Biochemist: Which surface of the ferrous iron transporter FeoA-like domain-containing protein does this nanobody cover?

The target: MQTLREAKCGQTVTVVKITGEGATKRRIMDMGITKGTQIYIRKVAPLGDPVEVTVRGYELSIRKADAEIILVE

The starting binder: EVQLVESGGGLVQPGGSLRLSCAASGRTSNLAIMAWYRQAPGKGRELVAGILFTGSTDYADSVKGRFTISRDNAKNTLYLQMNSLRPEDTAVYYCAAARKVYLGDEIGSEADYDYWGQGTLVTVSS

Structural biologist: It covers a helical patch around target Asp30 and Met31, and the strand from Tyr58 to Ile62. The binder's CDR2 meets the helix, while CDR3 pairs with the strand through backbone hydrogen bonds. Numbering is sequential, not an antibody scheme. All structures and binding effects here are computed rather than measured.

Biochemist: What does changing binder Ser56 to Ala do?

Structural biologist: The serine touches and hydrogen-bonds to target Asp30. The change is predicted to improve binding and enters the running best. Alanine keeps the contact without the bond, suggesting that a small side chain suffices.

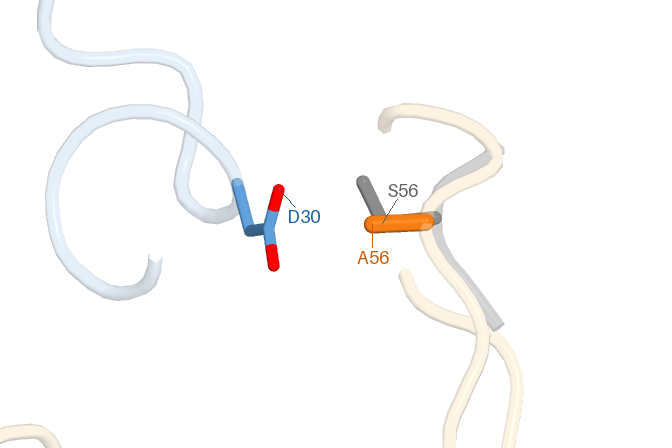
Ser56 to Ala beside target Asp30, with the old side chain gray, the new orange and the target blue. Throughout, dashed lines are the polar contacts of just the one model drawn; the description keeps to bonds found in a majority of the models.

Biochemist: And Asn30 to Tyr with Phe53 to Trp?

Structural biologist: In CDR1, Asn30 grazes target Gly57 and Tyr58; in CDR2, Phe53 rests on target Arg56, Tyr58 and Leu60. Computed binding holds level, so neither is kept. Tyr30 makes fuller contact, while Trp53 trades target Leu60 for Gly32 and Val55, so gains may offset losses.

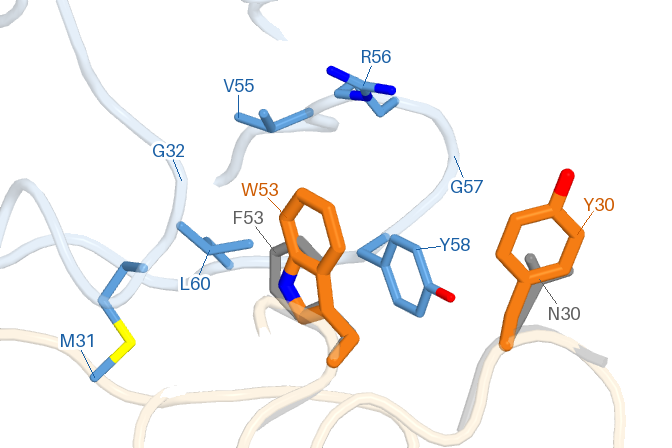
Phe53 to Trp and Asn30 to Tyr near target Arg56, Gly57 and Tyr58.

Biochemist: What about Phe53 to Ile, Arg99 to Val and Val101 to Ala?

Structural biologist: Phe53 covers that same patch. In CDR3, Arg99 brushes target Glu59, and Val101 touches target Met31 while pairing with the strand. Predicted binding is about the same, and the running best stands. Ile53 reaches only target Tyr58 and Ala101 loses Met31, but the backbone pairing survives, perhaps cushioning those losses.

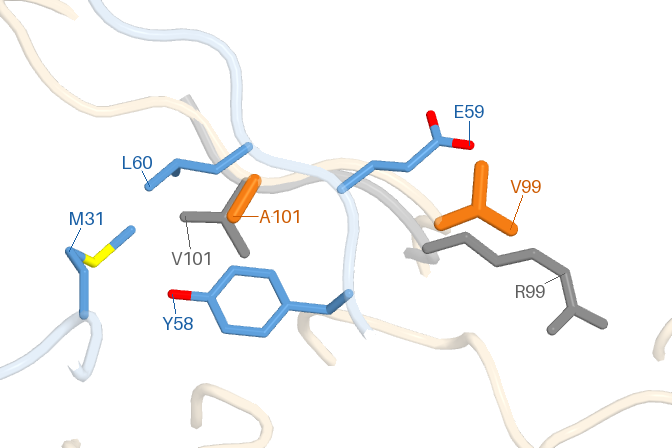
Val101 to Ala and Arg99 to Val near target Met31 and Glu59.

Biochemist: How does Leu31 to Lys fare?

Structural biologist: Leu31 only skims target Tyr58. Computed binding goes down sharply. Lysine also skims it, but binder Ala32 loses that tyrosine and binder Leu52 leaves the helix as other contacts form. The binder may shift, though the local contact doesn't explain why.

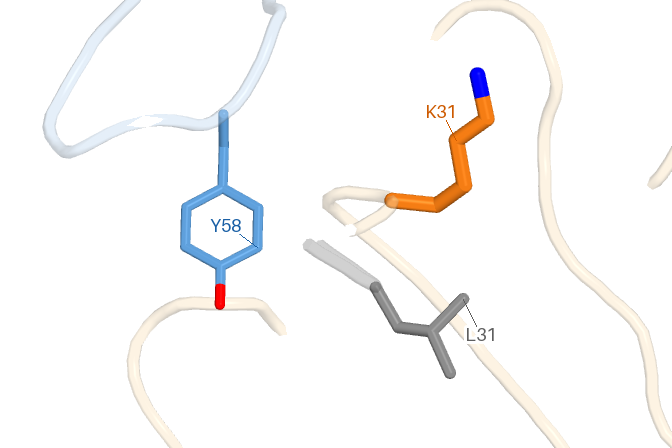
Leu31 to Lys beside target Tyr58.

Biochemist: Suppose a candidate combines Asn30 to Val, Phe53 to Met and Val101 to Trp?

Structural biologist: Asn30 and Phe53 border target Tyr58, and Val101 lies against target Met31. The calculation strongly disfavors this candidate and gives it no reliable placement. Tryptophan might crowd the paired strands, but its effect isn't isolated.

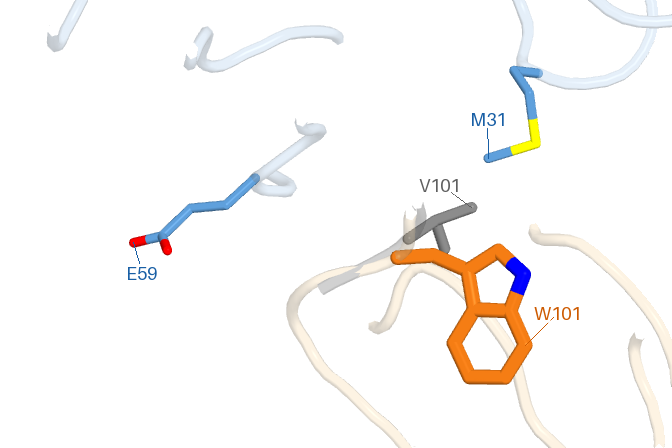
Val101 to Trp near target Met31 and Glu59.

Biochemist: And Phe53 to Ile alone?

Structural biologist: The ring spans target Arg56, Tyr58 and Leu60. Replacing it is predicted to impair binding. Isoleucine retains only Tyr58, and its shorter reach seems costly in this sequence context.

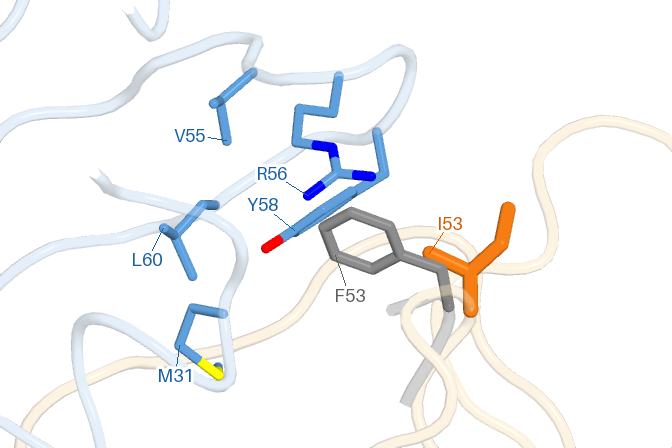
Phe53 to Ile near target Arg56, Tyr58 and Leu60.

Biochemist: What happens with Ala32 to Trp and Gly104 to Lys?

Structural biologist: Ala32 sits against target Tyr58, and the Gly104 backbone hydrogen-bonds to target Asp66. The pair is computed to be highly unfavorable, with no dependable bound structure. Either position may lack room for a large side chain.

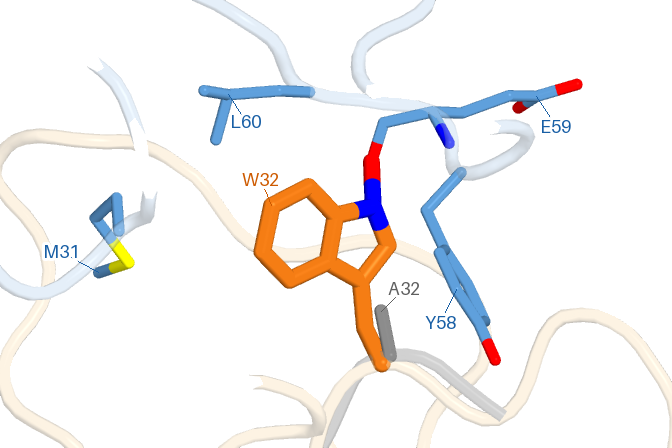
Ala32 to Trp near target Tyr58, Glu59 and Leu60.

Biochemist: How about Asn30 to Tyr with Leu103 to Tyr?

Structural biologist: Asn30 lightly touches target Gly57 and Tyr58. Leu103 nestles among target Arg27, Ile28, Met31, Ile62 and Asp66, its backbone bonding to Ser61 and Arg63. Computed binding goes down. Tyr103 keeps the packing and bonds to the target's Thr24 backbone, but target Arg63 loses both the backbone bond and its salt bridge to binder Asp105. The bigger ring may displace the loop, though it isn't tested alone.

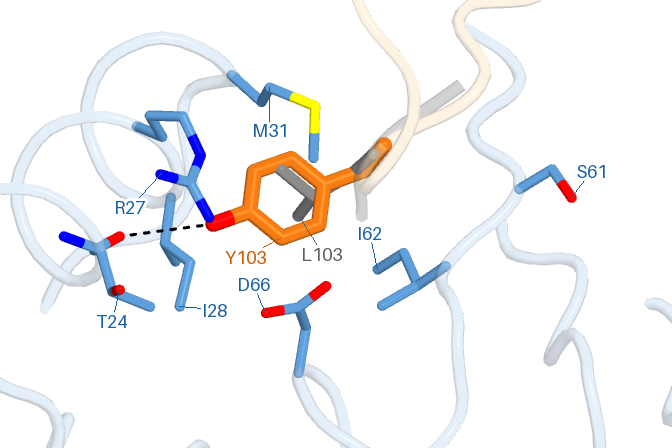
Leu103 to Tyr among target Thr24, Ile28, Met31 and Ile62.

Biochemist: And Ala32 to Glu, Phe53 to Val and Gly104 to Gln?

Structural biologist: Ala32 and Phe53 share target Tyr58, while Gly104 bonds to target Asp66. These changes are predicted to impair binding severely, and the complex becomes too uncertain for reading contacts. Enlarging the two small residues is again a possible cause, as is losing the ring.

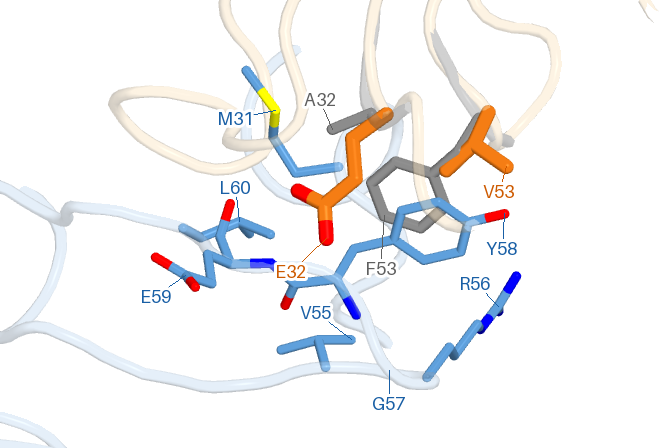
Phe53 to Val and Ala32 to Glu, overlaid on the earlier pose near target Tyr58 and Leu60.

Biochemist: What of Asp58 to Asn, Val101 to Ala and Gly108 to Asp?

Structural biologist: Binder Asp58 and Gly108 have no persistent target contact; Val101 touches target Met31 and pairs with Glu59 and Ser61. The calculation favors this candidate, and all three changes join the running best. Ala101 preserves those contacts, binder Phe53 gains target Met31, and the other two positions stay uninvolved. The helix may settle closer, but no single change can take the credit.

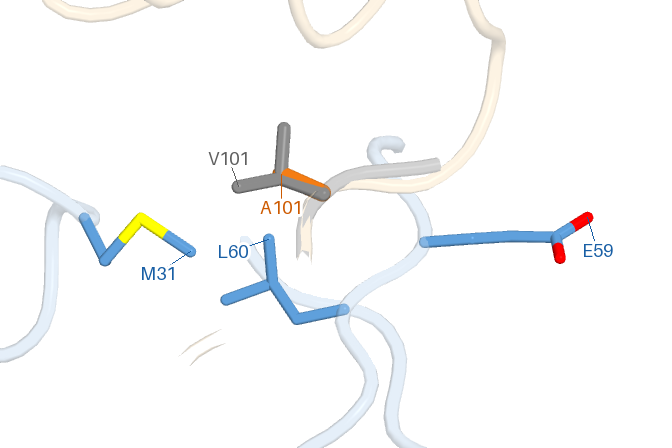
Val101 to Ala near target Met31, Glu59 and Leu60.

Biochemist: What does Arg99 to Val do by itself?

Structural biologist: Arg99 makes glancing contact with target Glu59. Computed binding is essentially unchanged, so arginine stays. Valine is equally peripheral, which may explain this, although binder Gly104 loses its bond to target Asp66.

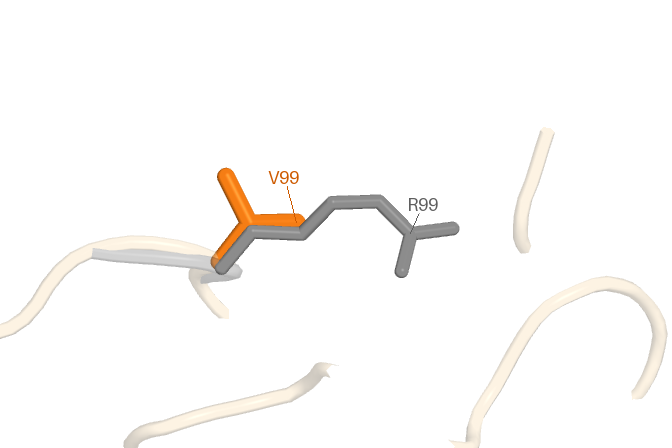
Arg99 to Val, with no target residue close enough to draw.

Biochemist: And Phe53 to Thr, Arg99 to Ile and Leu103 to Gln?

Structural biologist: Phe53 now touches target Met31, Arg56, Tyr58 and Leu60, Arg99 grazes target Glu59, and Leu103 lies between the target's helix and strand. Predicted binding falls steeply, leaving no trustworthy pose. Putting polar groups at two largely hydrophobic contacts is a plausible cause.

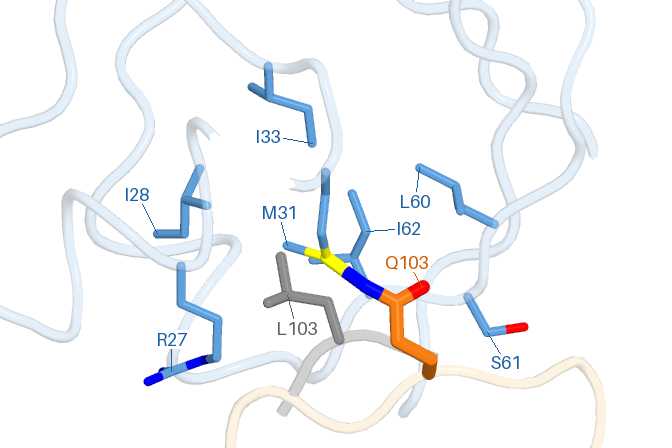
Leu103 to Gln among target Ile28, Met31 and Ile62.

Biochemist: How does Phe53 to Ile fare in the present running best?

Structural biologist: The ring starts with the contacts just described. This time computed binding scarcely moves, and phenylalanine is retained. Isoleucine again holds only target Tyr58, and its neighbors lose some helix packing, so the contacts don't explain the tolerance.

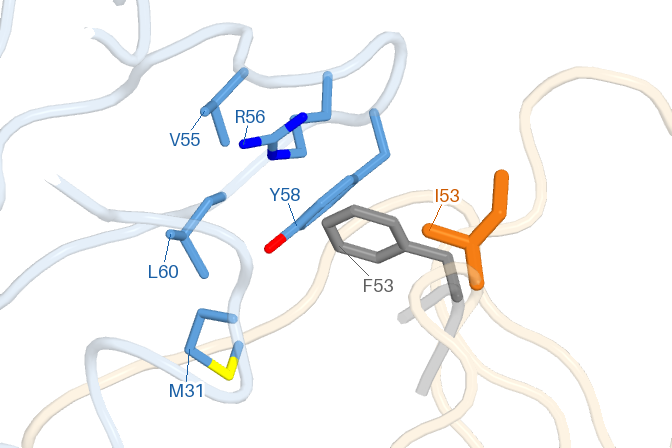
Phe53 to Ile near target Met31, Arg56 and Tyr58.

Biochemist: What about Asp105 to Tyr with Ile107 to Gly?

Structural biologist: Asp105 forms the salt bridge to target Arg63; Ile107 has no lasting target contact. Computed binding goes up, and both changes are carried forward. Tyr105 lies against target Ser61 and Arg63 and hydrogen-bonds to the serine, while Gly107 stays clear. The broad ring may outweigh the lost charge pair, though glycine's flexibility could also contribute.

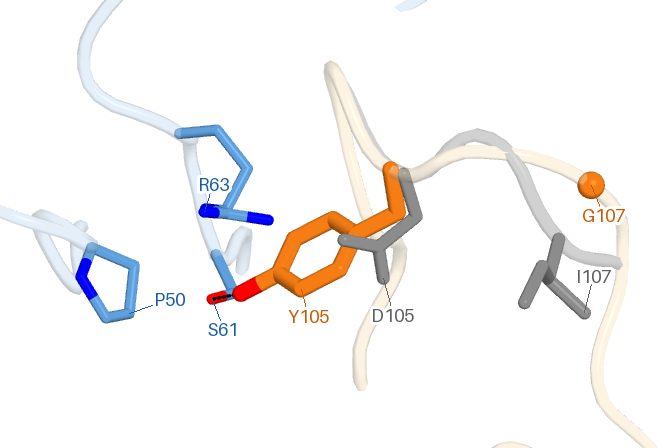
Asp105 to Tyr and Ile107 to Gly, with target Pro50, Ser61 and Arg63.

Biochemist: And Tyr102 to Thr?

Structural biologist: Tyr102 leans on target Ser61. The change is computed to be strongly unfavorable. Threonine still touches that serine, but binder Tyr105 loses both its packing and its hydrogen bond there. The Tyr102 ring may therefore help position its neighbor.

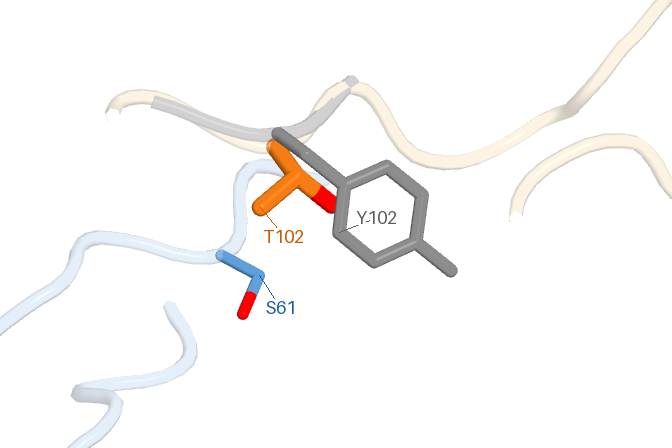
Tyr102 to Thr beside target Ser61.

Biochemist: What comes of Phe53 to Tyr with Ala56 to Lys?

Structural biologist: Phe53 contacts target Met31, Arg56 and Tyr58, and Ala56 meets target Asp30. The pair is predicted to impair binding greatly. Lys56 gains a salt bridge to Asp30, but Tyr53 keeps only target Tyr58, and binder Leu52 and Thr54 lose packing on the helix. Added bulk at either site may push CDR2 away.

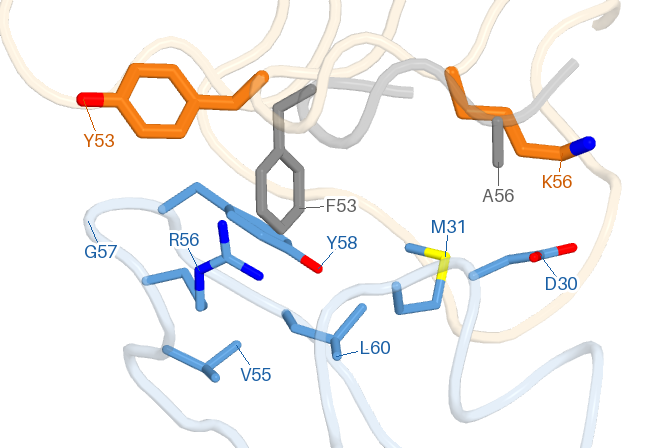
Phe53 to Tyr and Ala56 to Lys near target Asp30, Met31 and Tyr58.

Biochemist: Which design is best overall?

Structural biologist: The one carrying Ser56 to Ala, Asp58 to Asn, Val101 to Ala, Asp105 to Tyr, Ile107 to Gly and Gly108 to Asp. Its predicted binding is far better than the starting binder's, and its interface is confidently modelled.

Its sequence: EVQLVESGGGLVQPGGSLRLSCAASGRTSNLAIMAWYRQAPGKGRELVAGILFTGATNYADSVKGRFTISRDNAKNTLYLQMNSLRPEDTAVYYCAAARKAYLGYEGDSEADYDYWGQGTLVTVSS

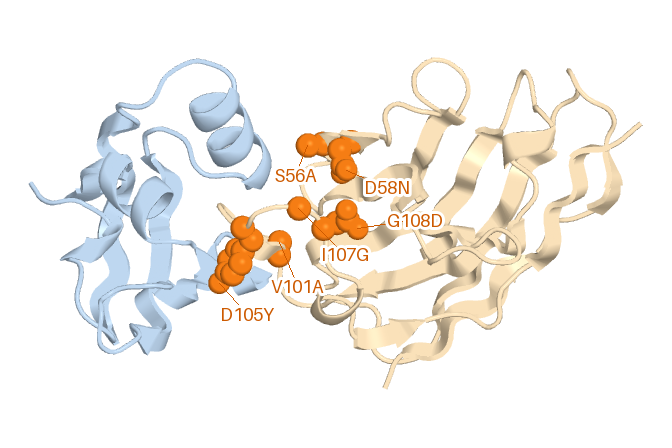
The final complex, with the target pale blue, the binder pale orange and the changed side chains as orange spheres.

Biochemist: So what does this target want from a binder?

Structural biologist: The predictions favor a CDR3 whose backbone pairs with target Glu59, Ser61 and Arg63, with a compact residue at binder position 101 and leucine at 103 against target Ile28, Met31 and Ile62. They favor tyrosine at 102 and, alongside Gly107, at 105, both meeting target Ser61. Binder Lys100 retains a salt bridge to target Glu52, though no change probes it.

In CDR2, they favor Leu52, Thr54 and a small Ala56 close against the target helix. Nothing tried beats phenylalanine at 53, although tryptophan and isoleucine are tolerated in some contexts.

They disfavor lysine at binder position 31 and threonine at 102, as well as combinations that enlarge 32 and 104, put tryptophan at 101 or replace Leu103 with something more polar. A new salt bridge to target Asp30 does not appear to compensate for lost packing.